# Mutating a minibinder against a Paenibacillus YxeA family protein

Our target is a YxeA family protein from Paenibacillus: MMLVVLVSILMAGCNMQRLGADEYYVKIKGEGKLEEGFRYYTLKGYTSDGEDKEITFMSLKDNAGKLREDAYLRIYAKPKDKKAKQINEVTSYEEVKAEDVPSKAKEKLDAQ

We start from this minibinder: SRKEMYQRLRKIVKRNHKKVLKFYLKQVKEFEPGNENLQQIIITLQEILQTQRQLMRELAKGDNADEEEVIDKIKDIIGLFIALIALLAQ

Co-folded model of the target and the binder:
Amino acid sequence: MMLVVLVSILMAGCNMQRLGADEYYVKIKGEGKLEEGFRYYTLKGYTSDGEDKEITFMSLKDNAGKLREDAYLRIYAKPKDKKAKQINEVTSYEEVKAEDVPSKAKEKLDAQ
Amino acid sequence: SRKEMYQRLRKIVKRNHKKVLKFYLKQVKEFEPGNENLQQIIITLQEILQTQRQLMRELAKGDNADEEEVIDKIKDIIGLFIALIALLAQ
Repeated sequence: MMLVVLVSILMAGCNMQRLGADEYYVKIKGEGKLEEGFRYYTLKGYTSDGEDKEITFMSLKDNAGKLREDAYLRIYAKPKDKKAKQINEVTSYEEVKAEDVPSKAKEKLDAQ
Repeated sequence: SRKEMYQRLRKIVKRNHKKVLKFYLKQVKEFEPGNENLQQIIITLQEILQTQRQLMRELAKGDNADEEEVIDKIKDIIGLFIALIALLAQ
């Protein structure tokens, strides 16, 4: 019983903050918008099934730096309304390789 | 007034945000694949930073701000700092 609990705690600790988050994929285009010292990107993003959403998030680069043009990002968000077309409840992002982008999303991102 | 309180709160959040961002960037410089504890710290810091941005934008609306949203974001940030402290204590 205690071993199962310990294993569960360890497994939950590995990626717990991102469990339950929805995933969206964007391709970086443009420089975003500087607003009061923060750089915001509003980009069309896609779920793994190719459903389109408008994703707004902040660059976490030093000095509000620009994200790399044509980089693919996986965006994590926890929207209260999963049917919303505009996603503002971004929790984190990470750059991913093109091969790690789901094929339906990549097809649409590359067609933009 | 509410507008005045929100502007004061926004300044406090912005000052804290700058400190959190500085700490976050230091952690990113030391990150290597396989350091799962540091990865969780970095992810938690990203969530704090993004949530602080969302809070600051709502507070900037002044009298048009959604008070429930402001309170929810404050609670979220507090919970995230508690999680961060636990991760740093490991």

Every structure and every shift in binding here comes from prediction, not measurement.

## Leucine 25 to histidine, glutamine 54 to threonine

We first change leucine 25 to histidine and glutamine 54 to threonine, which together are predicted to impair binding. His25, in helix 1, adds hydrogen bonds to the target backbone at Leu60 and Asp62. But Thr54, in helix 2, loses those to target Asn88 and Val90, which may outweigh the gain.

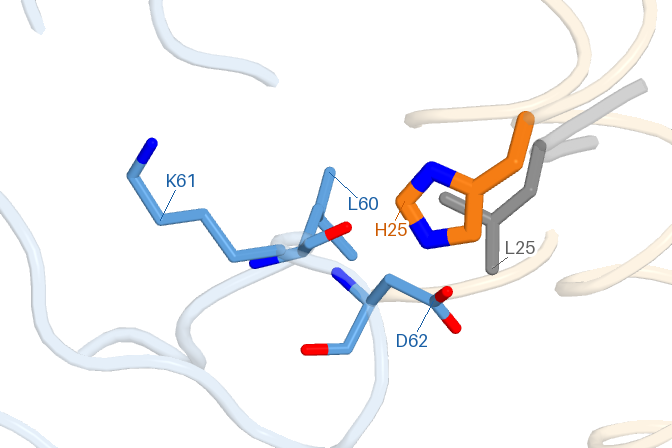
Leucine 25 (gray) to histidine (orange), with target Leu60, Lys61 and Asp62 in blue. The close-ups each come from a single predicted structure, whose polar contacts are dashed; a bond that most other predictions lack is treated as absent in the text.

## Leucine 21 to valine

Changing leucine 21 to valine is predicted to diminish binding. This helix 1 leucine only grazes target Leu60, and the shorter valine makes no lasting contact. So faint a contact may not be the whole explanation.

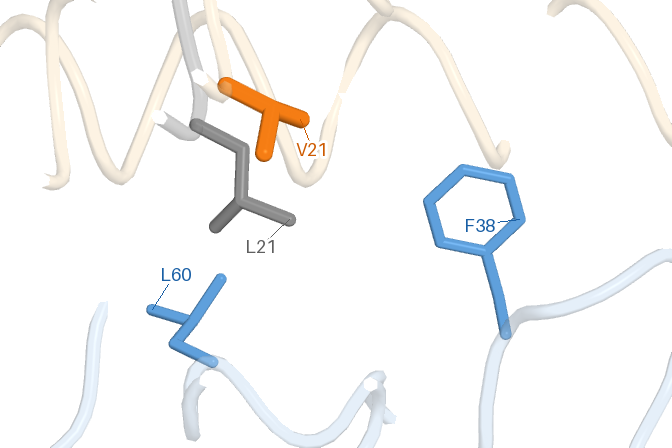
Leucine 21 to valine, with target Phe38 and Leu60.

## Leucine 49 to lysine

Leucine 49 to lysine is predicted to impair binding severely. The leucine rests against target Leu60 from helix 2, and the variant cannot be placed reliably. A charge probably suits this greasy contact poorly.

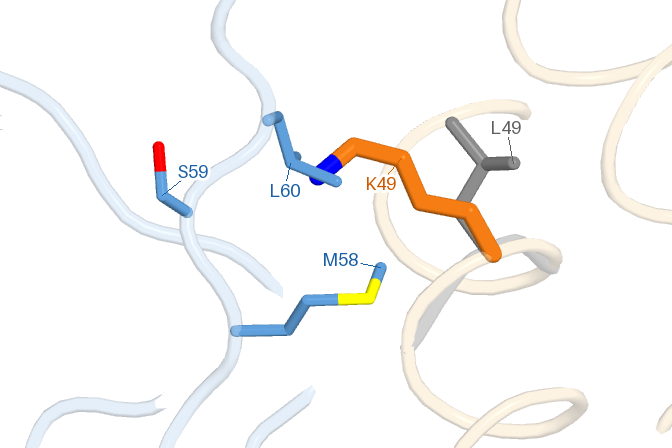
Leucine 49 to lysine, overlaid on the earlier pose, with target Met58 and Leu60.

## Glutamine 50 to arginine

Next door, glutamine 50 to arginine is predicted to diminish binding sharply. Gln50 nestles among target Met58, Val90 and Thr91, hydrogen bonding to the Met58 backbone. Arginine yields no convincing complex, perhaps because it is longer and charged.

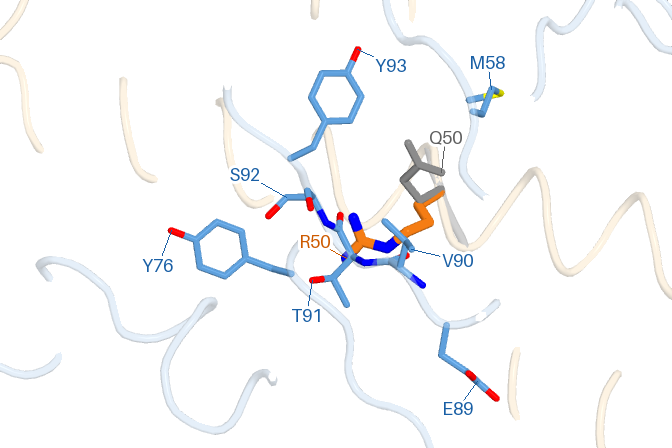
Glutamine 50 to arginine, overlaid on the earlier pose, with target Met58, Val90 and Thr91.

## Lysine 73 to arginine

In helix 3, lysine 73 to arginine is predicted to impair binding. The lysine just brushes target Glu89. The arginine approaches target Lys80, which loses its salt bridge to binder Asp72, so repulsion between like charges is a plausible cause.

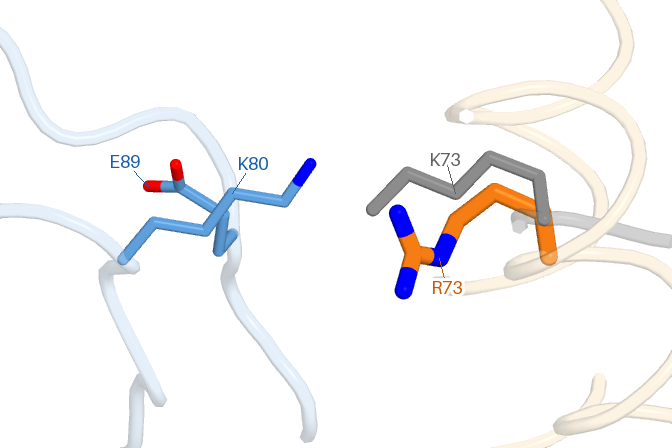
Lysine 73 to arginine, with target Lys80 and Glu89.

## Leucine 45 to alanine, alanine 83 to glutamine

Pairing leucine 45 to alanine with alanine 83 to glutamine is predicted to diminish binding greatly. Neither original residue touches the target consistently, so contacts don't explain why the variant's placement becomes uncertain. The binder's own packing may suffer.

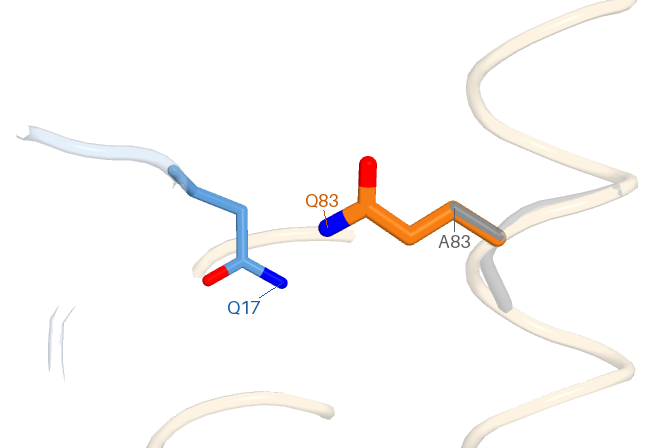
Alanine 83 to glutamine, overlaid on the earlier pose, with target Gln17.

## Isoleucine 43 to glutamine, glutamine 54 to asparagine

Together, isoleucine 43 to glutamine and glutamine 54 to asparagine are predicted to impair binding. Position 43 keeps target Arg18 but loses Gln17. The shorter Asn54 still bonds to the target backbone at Asn88, but no longer at Val90. Either loss could matter.

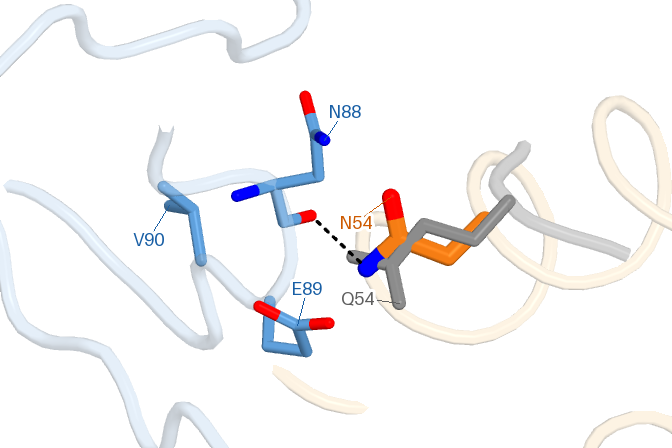
Glutamine 54 to asparagine, with target Asn88, Glu89 and Val90.

## Glutamine 46 to phenylalanine

With glutamine 46 to phenylalanine, predicted binding diminishes steeply. Gln46, in helix 2, lies against target Leu60 and Ser92 and hydrogen bonds to the Tyr93 backbone. A phenyl ring cannot supply that bond, and the variant finds no dependable fit.

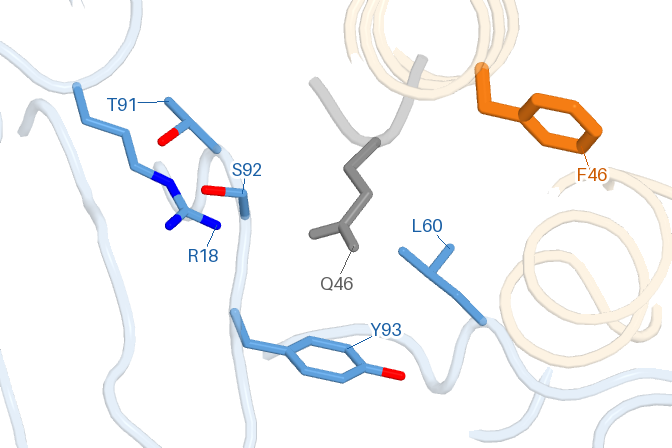
Glutamine 46 to phenylalanine, overlaid on the earlier pose, with target Leu60, Ser92 and Tyr93.

## Glutamate 47 to serine

Glutamate 47 to serine is predicted to boost binding greatly. Both residues touch target Thr91 and pair with it backbone to backbone, but serine adds another hydrogen bond to that backbone. Its small hydroxyl side chain seems well suited to lying close against a strand. Binder Arg53 also gains contact with target Phe38 and a hydrogen bond to Tyr40. This variant replaces the start as the running best.

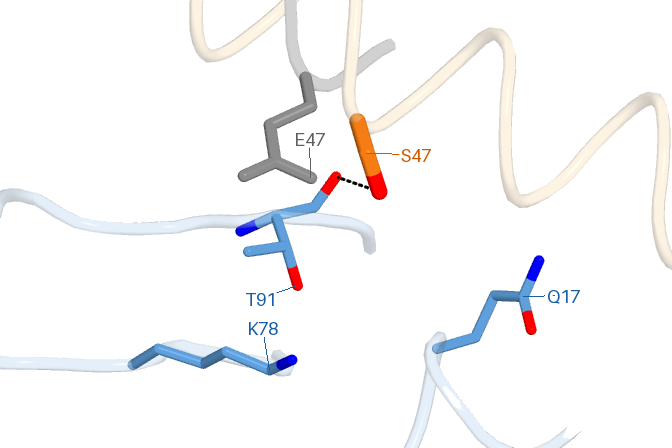
Glutamate 47 to serine, with target Gln17, Lys78 and Thr91.

## Glutamine 50 to tryptophan

On that background, glutamine 50 to tryptophan is predicted to impair binding heavily. The ring meets target Phe57, Met58 and Val90, but the hydrogen bond to Met58 disappears, as does binder Gln54's to Val90. Bulk apparently cannot replace them.

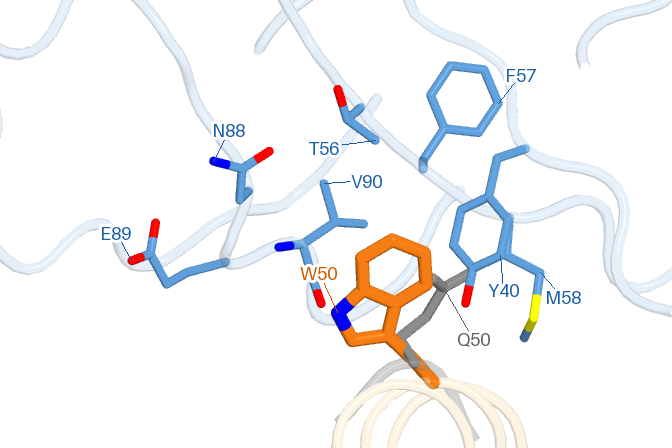
Glutamine 50 to tryptophan, with target Phe57, Met58 and Val90.

## Alanine 83 to leucine

Alanine 83 to leucine leaves predicted binding about the same. Unlike alanine, leucine reaches target Gln17 from helix 3, but touching this polar residue seems to add little. We keep alanine.

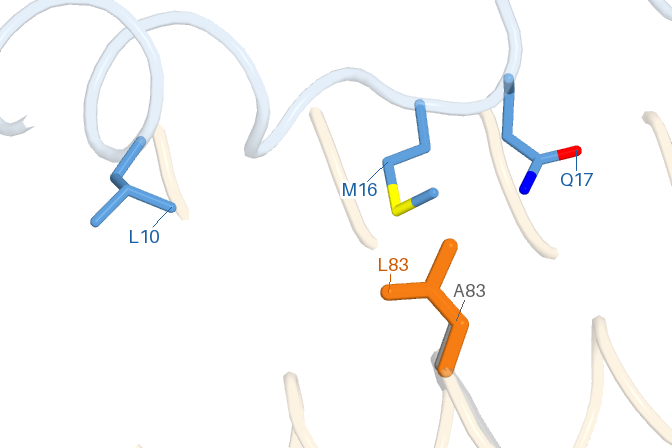
Alanine 83 to leucine, with target Leu10, Met16 and Gln17.

## Glutamine 50 to glutamate

Glutamine 50 to glutamate is predicted to diminish binding drastically, and no trustworthy complex emerges. Glutamate keeps the shape but swaps a hydrogen bond donor for a charge, suggesting that the target's Met58 backbone needs the neutral amide.

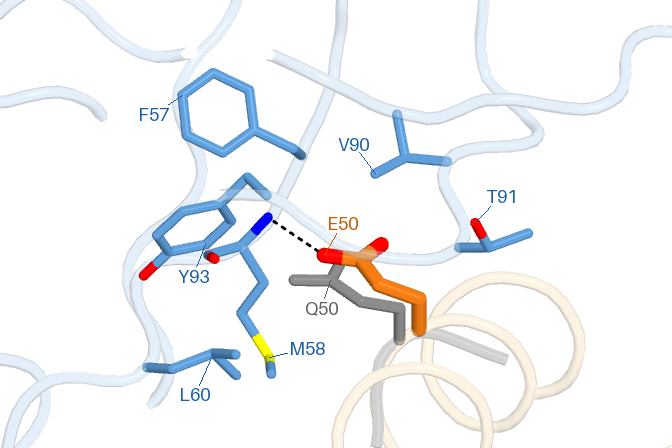
Glutamine 50 to glutamate, with target Met58, Val90 and Thr91.

## Arginine 10 to histidine, leucine 80 to lysine

Combining arginine 10 to histidine with leucine 80 to lysine is predicted to impair binding severely. Arg10 forms a salt bridge with target Glu36, while binder Leu80 has no regular target partner. The variant's position is unresolved, and we cannot separate the two effects.

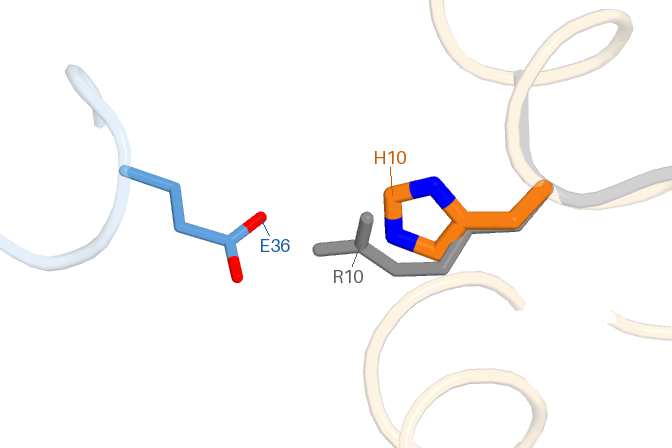
Arginine 10 to histidine, overlaid on the earlier pose, with target Glu36.

## Glutamine 46 to tyrosine

Glutamine 46 to tyrosine is predicted to diminish binding sharply. As with phenylalanine, placement is unreliable. Even with a hydroxyl, a ring is probably too bulky where glutamine reaches the target's Tyr93 backbone.

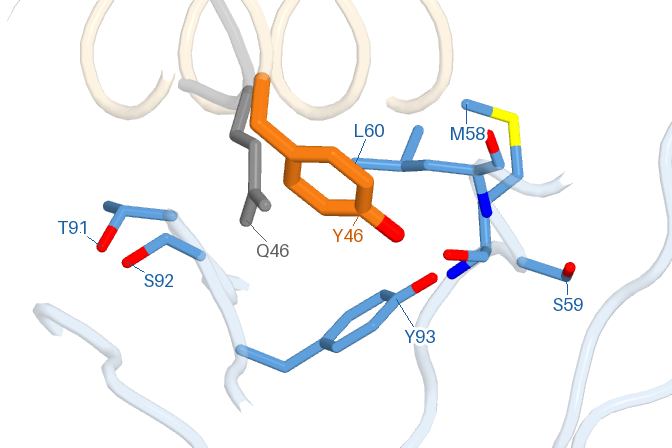
Glutamine 46 to tyrosine, overlaid on the earlier pose, with target Leu60, Ser92 and Tyr93.

## Glutamine 54 to lysine

When we change glutamine 54 to lysine, predicted binding is greatly impaired, with no clear docking position. Glutamine's amide can both donate and accept hydrogen bonds. Lysine only donates, and presumably cannot bridge the target backbone at Asn88 and Val90 in the same way.

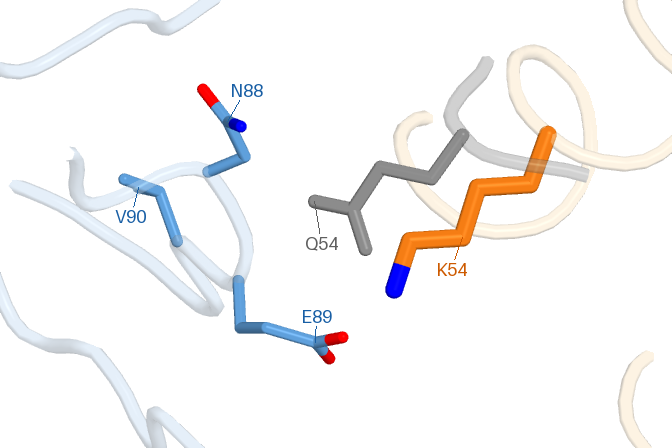
Glutamine 54 to lysine, with target Asn88, Glu89 and Val90.

## Arginine 10 to phenylalanine

Arginine 10 to phenylalanine is predicted to leave binding essentially unchanged. The ring leans on target Glu36 while binder Lys14, one turn along helix 1, takes over the salt bridge, which may compensate. The running best retains arginine.

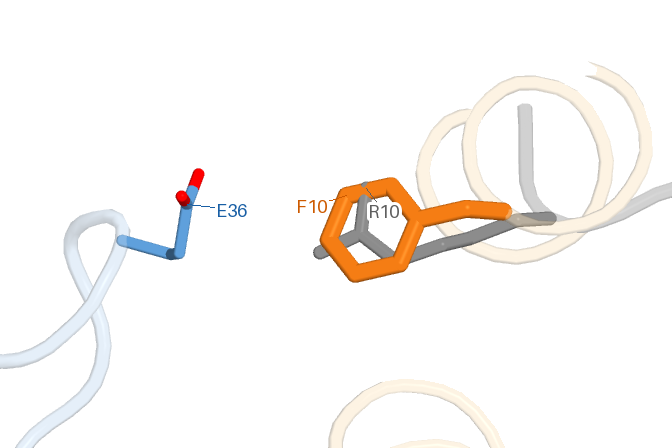
Arginine 10 to phenylalanine, with target Glu36.

## Glutamine 40 to tryptophan, serine 47 to tyrosine

Glutamine 40 to tryptophan plus serine 47 to tyrosine is predicted to diminish binding greatly. Gln40 only skims target Cys14, whereas Ser47 bonds to target Thr91. Tyrosine may crowd that strand, but with two mutations and no reliable structure, the cause stays open.

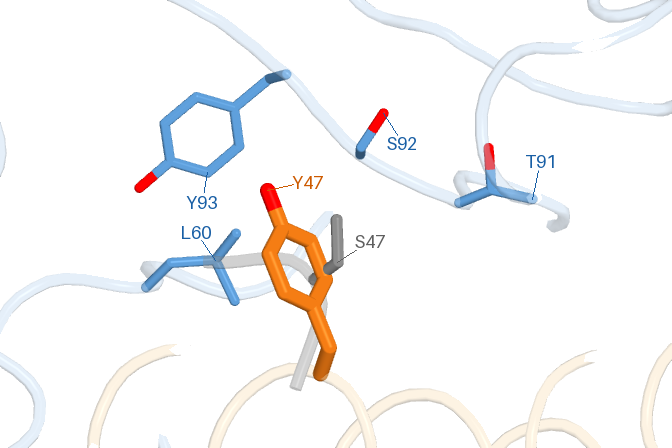
Serine 47 to tyrosine, with target Thr91, Ser92 and Tyr93.

## Lysine 14 to arginine, leucine 21 to methionine

In helix 1, lysine 14 to arginine and leucine 21 to methionine are together predicted to improve binding. Lys14 has no persistent target contact at this stage, whereas Arg14 bonds to the backbone of target Glu36 and lies against Phe38. The flexible Met21 settles onto target Leu60, which leucine only grazed. Either could help, and both join the running best.

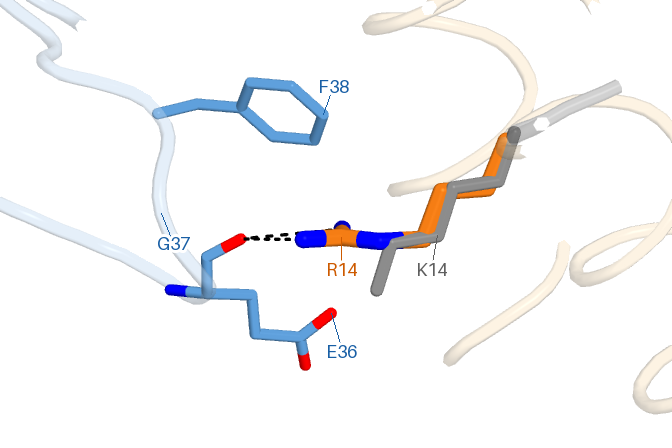
Lysine 14 to arginine, with target Glu36, Gly37 and Phe38.

## Arginine 53 to tryptophan

Arginine 53 to tryptophan, in helix 2, is predicted to boost binding strongly. Tryptophan keeps contact with target Phe38, Tyr40 and Met58 and adds Thr56 and Phe57. It gives up arginine's polar bonds to target Glu35 and Tyr40, and binder Arg57 loses both of those partners too. A broad ring on this largely hydrophobic strand surface appears to repay those losses, and we keep it.

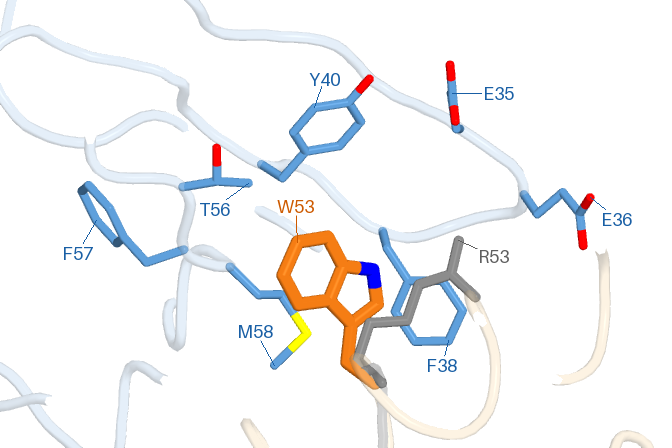
Arginine 53 to tryptophan, with target Phe38, Tyr40, Thr56, Phe57 and Met58.

## The resulting design and what the target favors

The best design overall carries Arg14, Met21, Ser47 and Trp53, and is predicted to bind far better than the start: SRKEMYQRLRKIVRRNHKKVMKFYLKQVKEFEPGNENLQQIIITLQSILQTQWQLMRELAKGDNADEEEVIDKIKDIIGLFIALIALLAQ

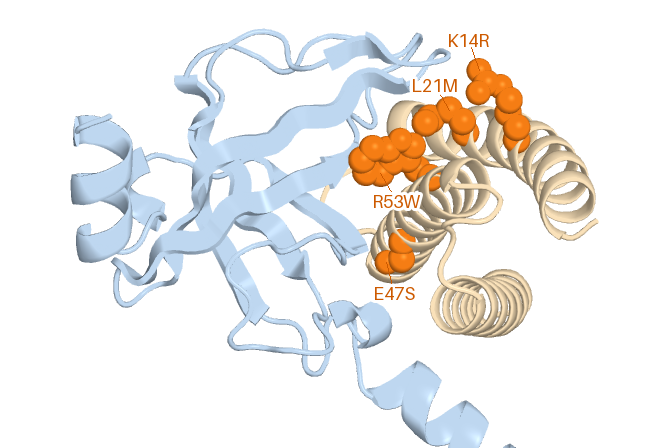
The final complex, with the target pale blue, the binder pale orange and the mutated side chains as orange spheres.

So what does this target want? The predictions favor a helix 2 that hydrogen bonds to the target's backbone through glutamines at 46, 50 and 54 and a small serine at 47. Beside these they favor hydrophobic packing, with Leu49 on target Leu60 and Trp53 across the patch around target Phe38 and Met58. In helix 1, Arg14 and Met21 are favored as a pair, while binder positions 10 and 83 tolerate at least some change.

The predictions argue against rings at binder positions 46 and 50, either charge at 50, lysine at 49 or 54, and valine at 21. They also favor keeping positive charge away from target Lys80, where the binder's Glu69 and Asp72 form salt bridges.